Mutating a nanobody against a transcriptional regulator

The starting design was a 123-residue nanobody that sat against the strands, loops and a helical stretch of a transcriptional regulator, mostly using its CDR2 and CDR3 binding loops.

The target sequence, possibly a single domain: MNSHIRYKGYEVAPAAQQLPNGLFAANLTIEKTSANHGQAYSFDALDYFFDEEHALAYAFRWGRMWIDNHQ

The starting nanobody: EVQLVESGGRLVRTGGSLRLSCAASGFTSDIDVMGWFRQAPGKEREVVAAIRWSDGSKWHADFVKGRFTISRDNAKNTVYLQMNSLKPEDTAVYYCAAGSYEDGLFRGGARYWGQGTQVTVSS

With each chain numbered sequentially, the nanobody's V33, A50, R52, S57, W59 and F106 surrounded target F50. In CDR3, the backbone of L105, F106 and R107 hydrogen-bonded to target D47, while Y101 lay against the helix. Salt bridges joined nanobody R52 to target D51 and nanobody D103 to target R61. However plausible they look, the structures and binding effects here were all computed, never measured.

Each mutant was built on, and compared with, the best design up to that point, called the reference.

Within the nanobody, I51→W, D103→P and F106→M decreased predicted affinity. D103 had paired with target R61, and F106 had nestled among target L23, Y48 and F50, while I51 only grazed F50. Proline has no charge and methionine no ring, so either loss might have mattered, but the mutant could not be placed reliably on the target.

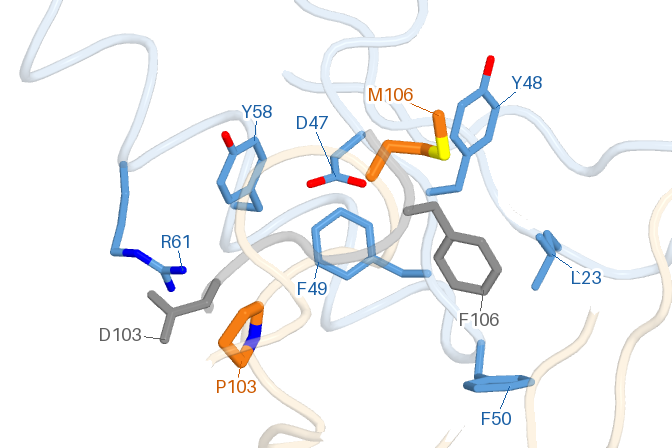
F106→M and D103→P, with old side chains in gray, new ones in orange, and target residues including Y48, F50 and R61 in blue. Here and below, any dashes link polar atoms that lie close in one sampled model; some don't hold up in repeat predictions, and the text doesn't count them.

Y101→F, D103→K and L105→N, all in CDR3, weakened modelled binding. No dependable structure emerged, though lysine would put a positive charge where aspartate had attracted target R61. The mutant also lost the hydroxyl from the ring touching target H54 and A57, so repulsion was only one candidate cause.

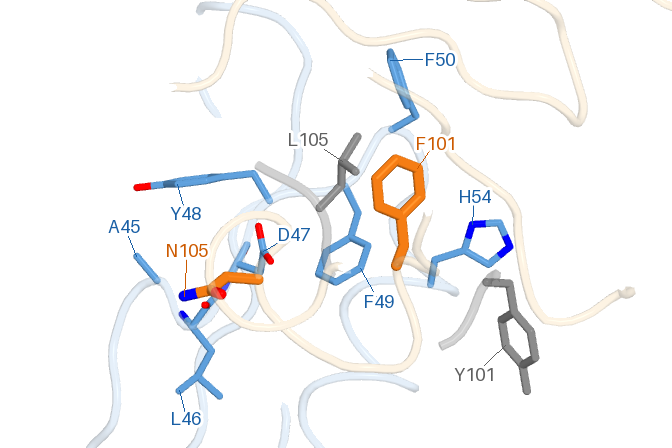
Y101→F and L105→N laid onto the reference pose, near target D47, F49 and H54.

Compared with the reference, K58→V, E102→Y and F106→R were predicted to reduce affinity. K58 had been peripheral, whereas E102 had rested against target R61. The new arrangement was uncertain, but a charged arginine seemed a poor match for the hydrophobic patch that F106 had covered.

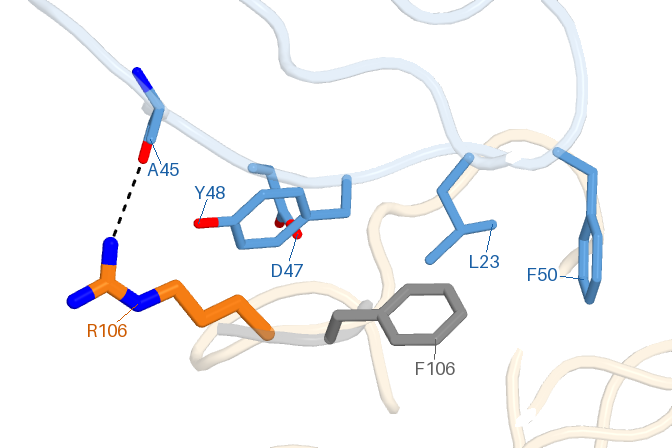
F106→R with target L23, Y48 and F50.

I51→V, S57→G and L105→D made for a worse binder in the prediction. The CDR2 mutations trimmed side chains near target F50, and the CDR3 mutation put an acid on backbone that had bonded to target D47, itself an acid. Looser packing and repulsion were both possible, with no trustworthy pose to decide between them.

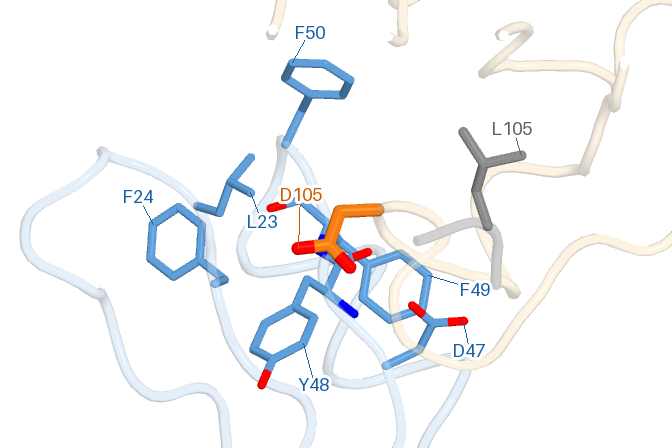
L105→D laid onto the reference pose, near target L23, D47 and Y48.

The Y101→Q and G104→V pair lowered the nanobody's computed affinity. Glutamine removed the ring lying on target H54 and A57, and valine added a branched side chain where glycine had skimmed target D47, F49 and Y58. Where the new side chains settled was unclear.

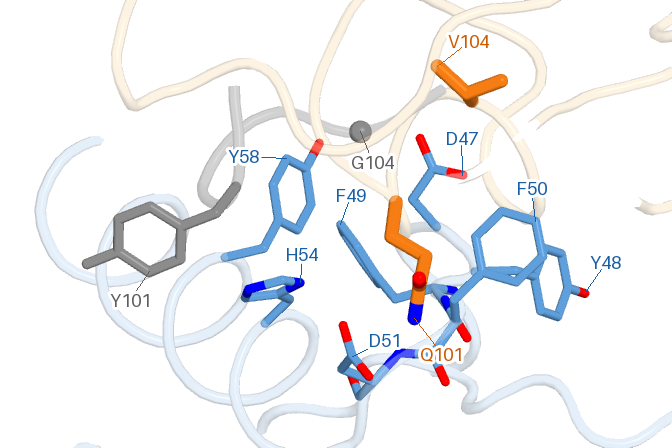
Y101→Q and G104→V laid onto the reference pose, near target F49, H54 and Y58.

W59→V, Y101→R and F106→H weakened predicted binding. W59 and F106 had both leaned on target L23 and F50, and Y101 on the helix. Exchanging these aromatics for smaller or more polar residues probably cost hydrophobic packing, although the resulting complex was too uncertain to show it.

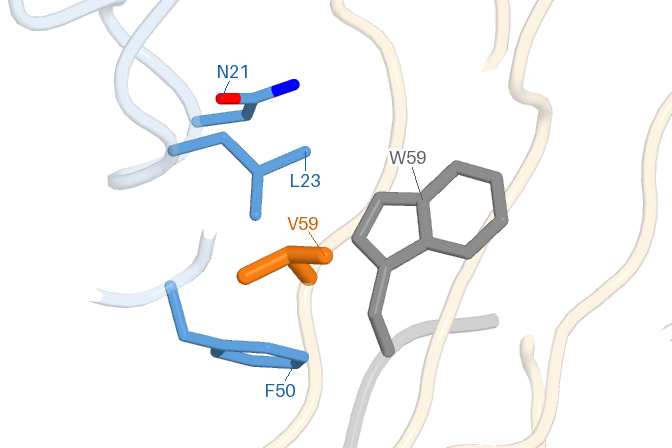
W59→V with target N21, L23 and F50.

Y101→W was predicted to enhance affinity relative to the reference. Tryptophan touched target H54 and A57 just as tyrosine had, and nanobody R107 slipped off target Y48. With the partners at 101 unchanged, the likeliest explanation was that the larger ring covered the same helical surface more fully. This mutant became the reference.

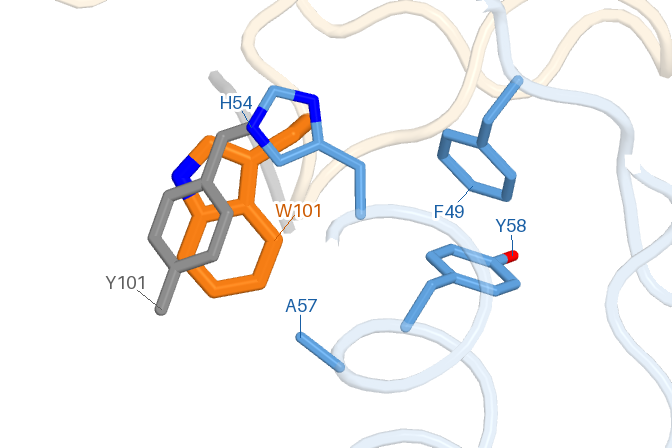
Y101→W with target F49, H54, A57 and Y58.

G104→Y made for a far worse predicted binder. Glycine had passed close to target D47, F49 and Y58, and tyrosine left the nanobody without a convincing pose. There may have been no room for a ring, or CDR3 may have needed a backbone shape that glycine adopts more easily.

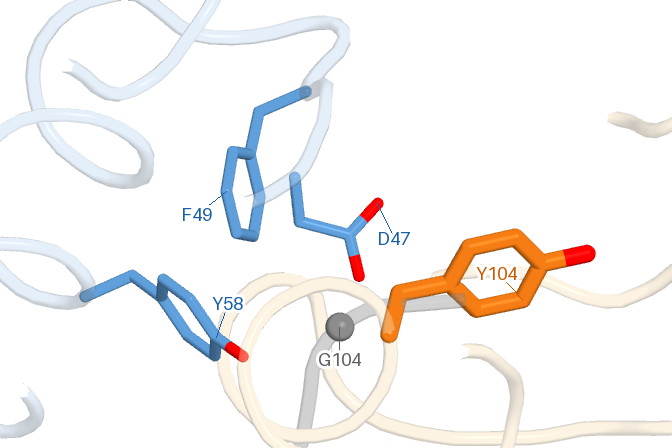
G104→Y laid onto the reference pose, near target D47, F49 and Y58.

Together, W101→M and R107→I sharply decreased modelled affinity. Methionine replaced the broad ring on the helix with a flexible chain. R107 had lain against acidic target D47 and hydrogen-bonded to the backbone of target A45, polar surroundings that isoleucine presumably suited less well. The mutant's own contacts could not be established.

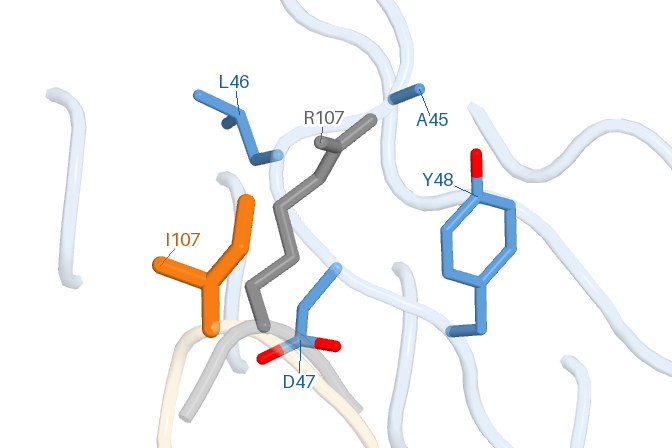
R107→I with target A45, L46, D47 and Y48.

S57→I with F106→L weakened computed binding. Isoleucine still touched target F50, as serine had. Leucine kept target L23 and Y48 and the backbone bond to D47, but no longer reached F50. That lost aromatic contact offered a reasonable explanation, though neither mutation was tested alone.

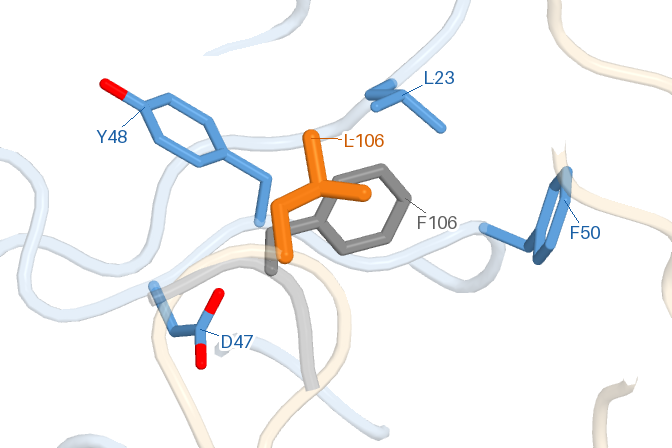
F106→L with target L23, D47, Y48 and F50.

Set against the reference, V33→I, S57→R and E102→D were predicted to raise affinity. In CDR1, the larger isoleucine stayed on target F50, while R57 both lay against F50 and hydrogen-bonded to its backbone. Position 102 exchanged a backbone hydrogen bond to target R61 for packing and a salt bridge. Elsewhere, W59 gained a bond to the backbone of target N21, and W101 lost touch with target A57. The added polar contacts may have helped, and all three mutations were carried forward.

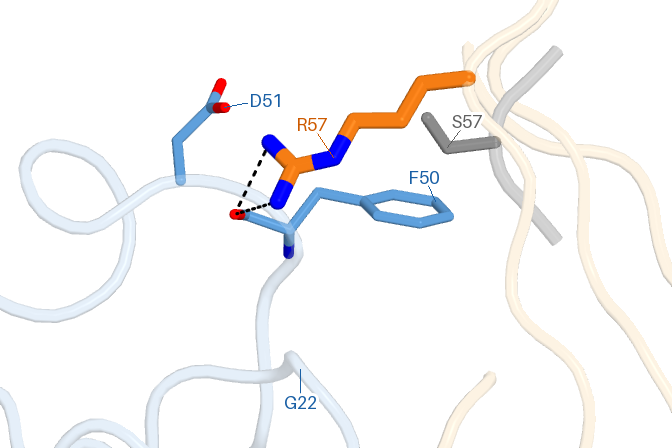
S57→R with target G22, F50 and D51.

A50→L and F106→I produced a worse binder in the model. Leucine in CDR2 pressed on target F50, which alanine had only brushed in the reference. Isoleucine at 106 kept target Y48 and made a backbone bond to D47, but let go of L23 and F50. The contacts gained apparently did not make up for the missing ring.

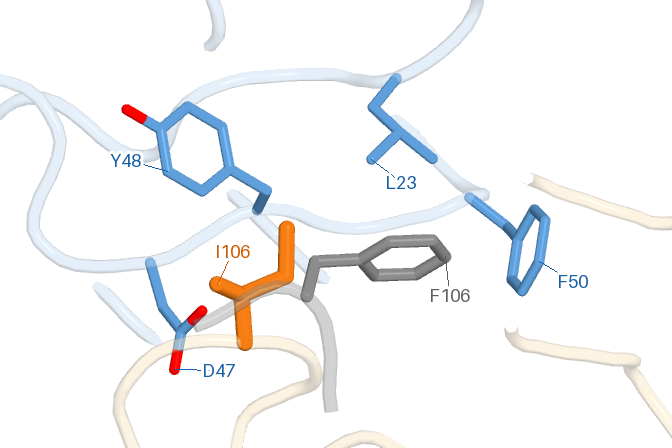
F106→I with target L23, D47, Y48 and F50.

The W59→H and G104→Y change greatly decreased predicted affinity and left no reliable pose. W59 had covered target L23 and F50 and bonded to the backbone of target N21, a span that histidine might struggle to match. However, G104→Y had already done similar damage alone, so this said little about histidine.

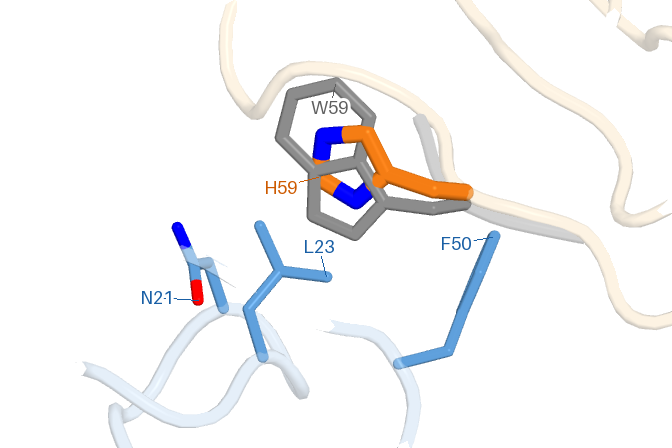
W59→H laid onto the reference pose, near target N21, L23 and F50.

R57→A and W101→E weakened modelled binding. Alanine still touched target F50 but could not make arginine's bond to its backbone. Glutamate kept tryptophan's contacts with target F49 and H54, and added packing and a hydrogen bond at F50. The contacts alone did not explain the decline; burying a charge among aromatic rings may have been costly.

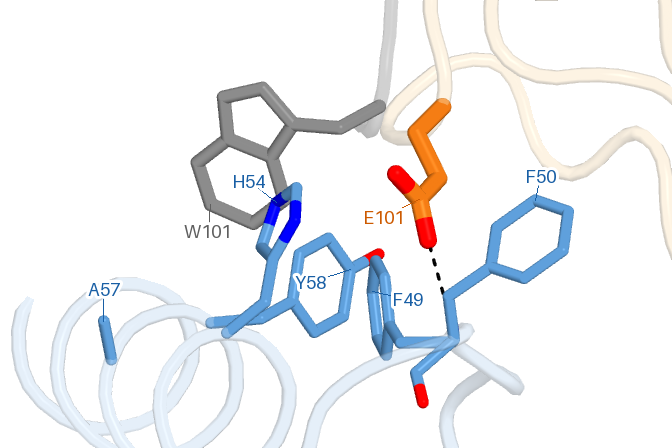
W101→E with target F49, F50 and H54.

D102→E and D103→T were predicted to improve affinity over the reference. The restored glutamate rested on target R61 without aspartate's salt bridge. D103 had by then no consistent partner, and threonine only brushed target D47 and Y58. Nearby, W101 left target F49 for A57 and R61, and nanobody D32 settled against target H54, although the bonds to the target's F50 and N21 backbone were lost. Better seating on the helix, or shedding an idle charge near target D47, could have explained the gain. This mutant became the reference.

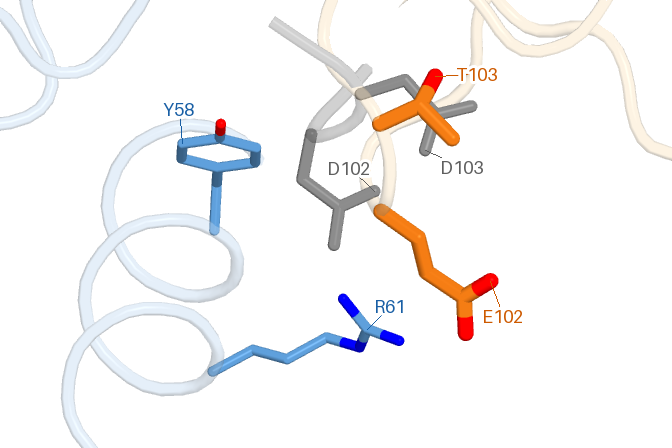
D102→E and D103→T with target Y58 and R61, the old nanobody laid onto the new pose.

W101→P and E102→G made for a much poorer predicted binder. Tryptophan's packing across target H54, A57 and R61 gave way to a backbone hydrogen bond with H54, and glycine lost glutamate's contact with R61. L105 picked up contacts with target L23 and Y48, but these seemingly could not offset uncovering the helix.

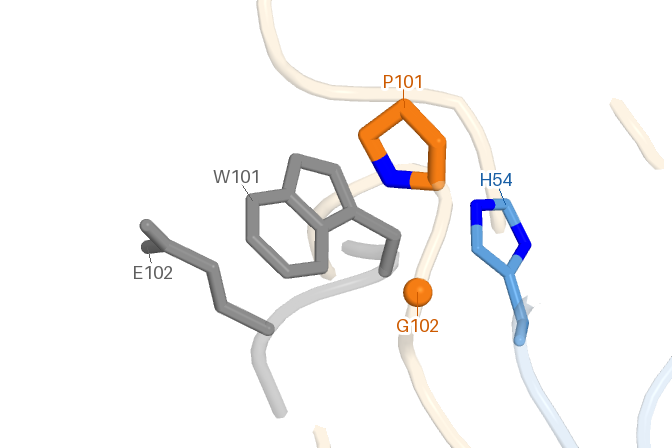
W101→P and E102→G with target H54, the old nanobody laid onto the new pose.

Within the nanobody, R57→Y and L105→I steeply decreased computed affinity. Tyrosine stayed on target F50 but lacked the hydrogen bond that arginine had been making to the backbone of target G22. Position 105 kept its backbone bond to target D47, yet W101 and E102 both stopped packing against target R61, and D32 against target H54. Either mutation might have shifted how the nanobody met the helix.

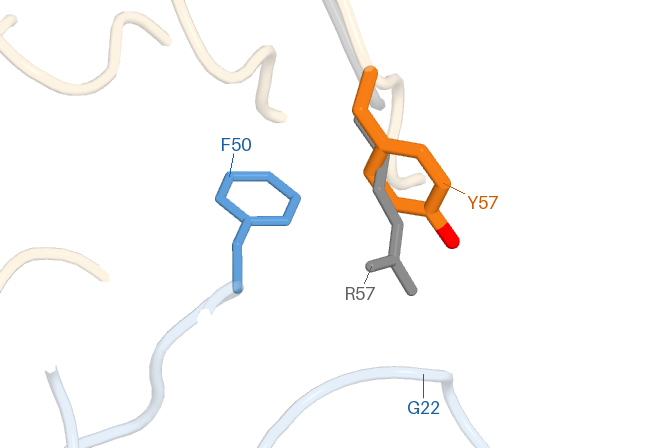
R57→Y with target G22 and F50.

The best design overall carried V33→I, S57→R, Y101→W and D103→T. It was predicted to bind far better than the start, with a confidently modelled interface.

Its sequence: EVQLVESGGRLVRTGGSLRLSCAASGFTSDIDIMGWFRQAPGKEREVVAAIRWSDGRKWHADFVKGRFTISRDNAKNTVYLQMNSLKPEDTAVYYCAAGSWETGLFRGGARYWGQGTQVTVSS

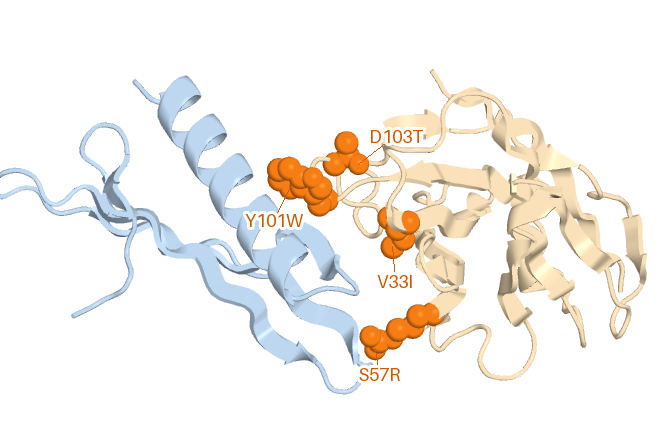
The final complex, with the target in pale blue, the nanobody in pale orange, and side chains that differ from the start as orange spheres.

The predictions favored a binder that enclosed target F50 with I33, A50, R52, R57 and W59, the arginines also reaching target D51 and the backbone at G22. Along the target's strands, they favored phenylalanine at 106 against L23 and Y48, backbone hydrogen bonds from positions 105 to 107 onto D47, and arginine at 107 beside that acid. On the helix, they preferred a broad tryptophan at 101 across target H54, A57 and R61, accompanied by glutamate at 102 and a neutral threonine at 103, with no salt bridge to R61 required.

The clearest thing to avoid was a bulky replacement for glycine at 104. Mutants that replaced the aromatics at 59 or 106, or put a nonaromatic residue at 101, were also consistently predicted to bind worse, though each carried other mutations too.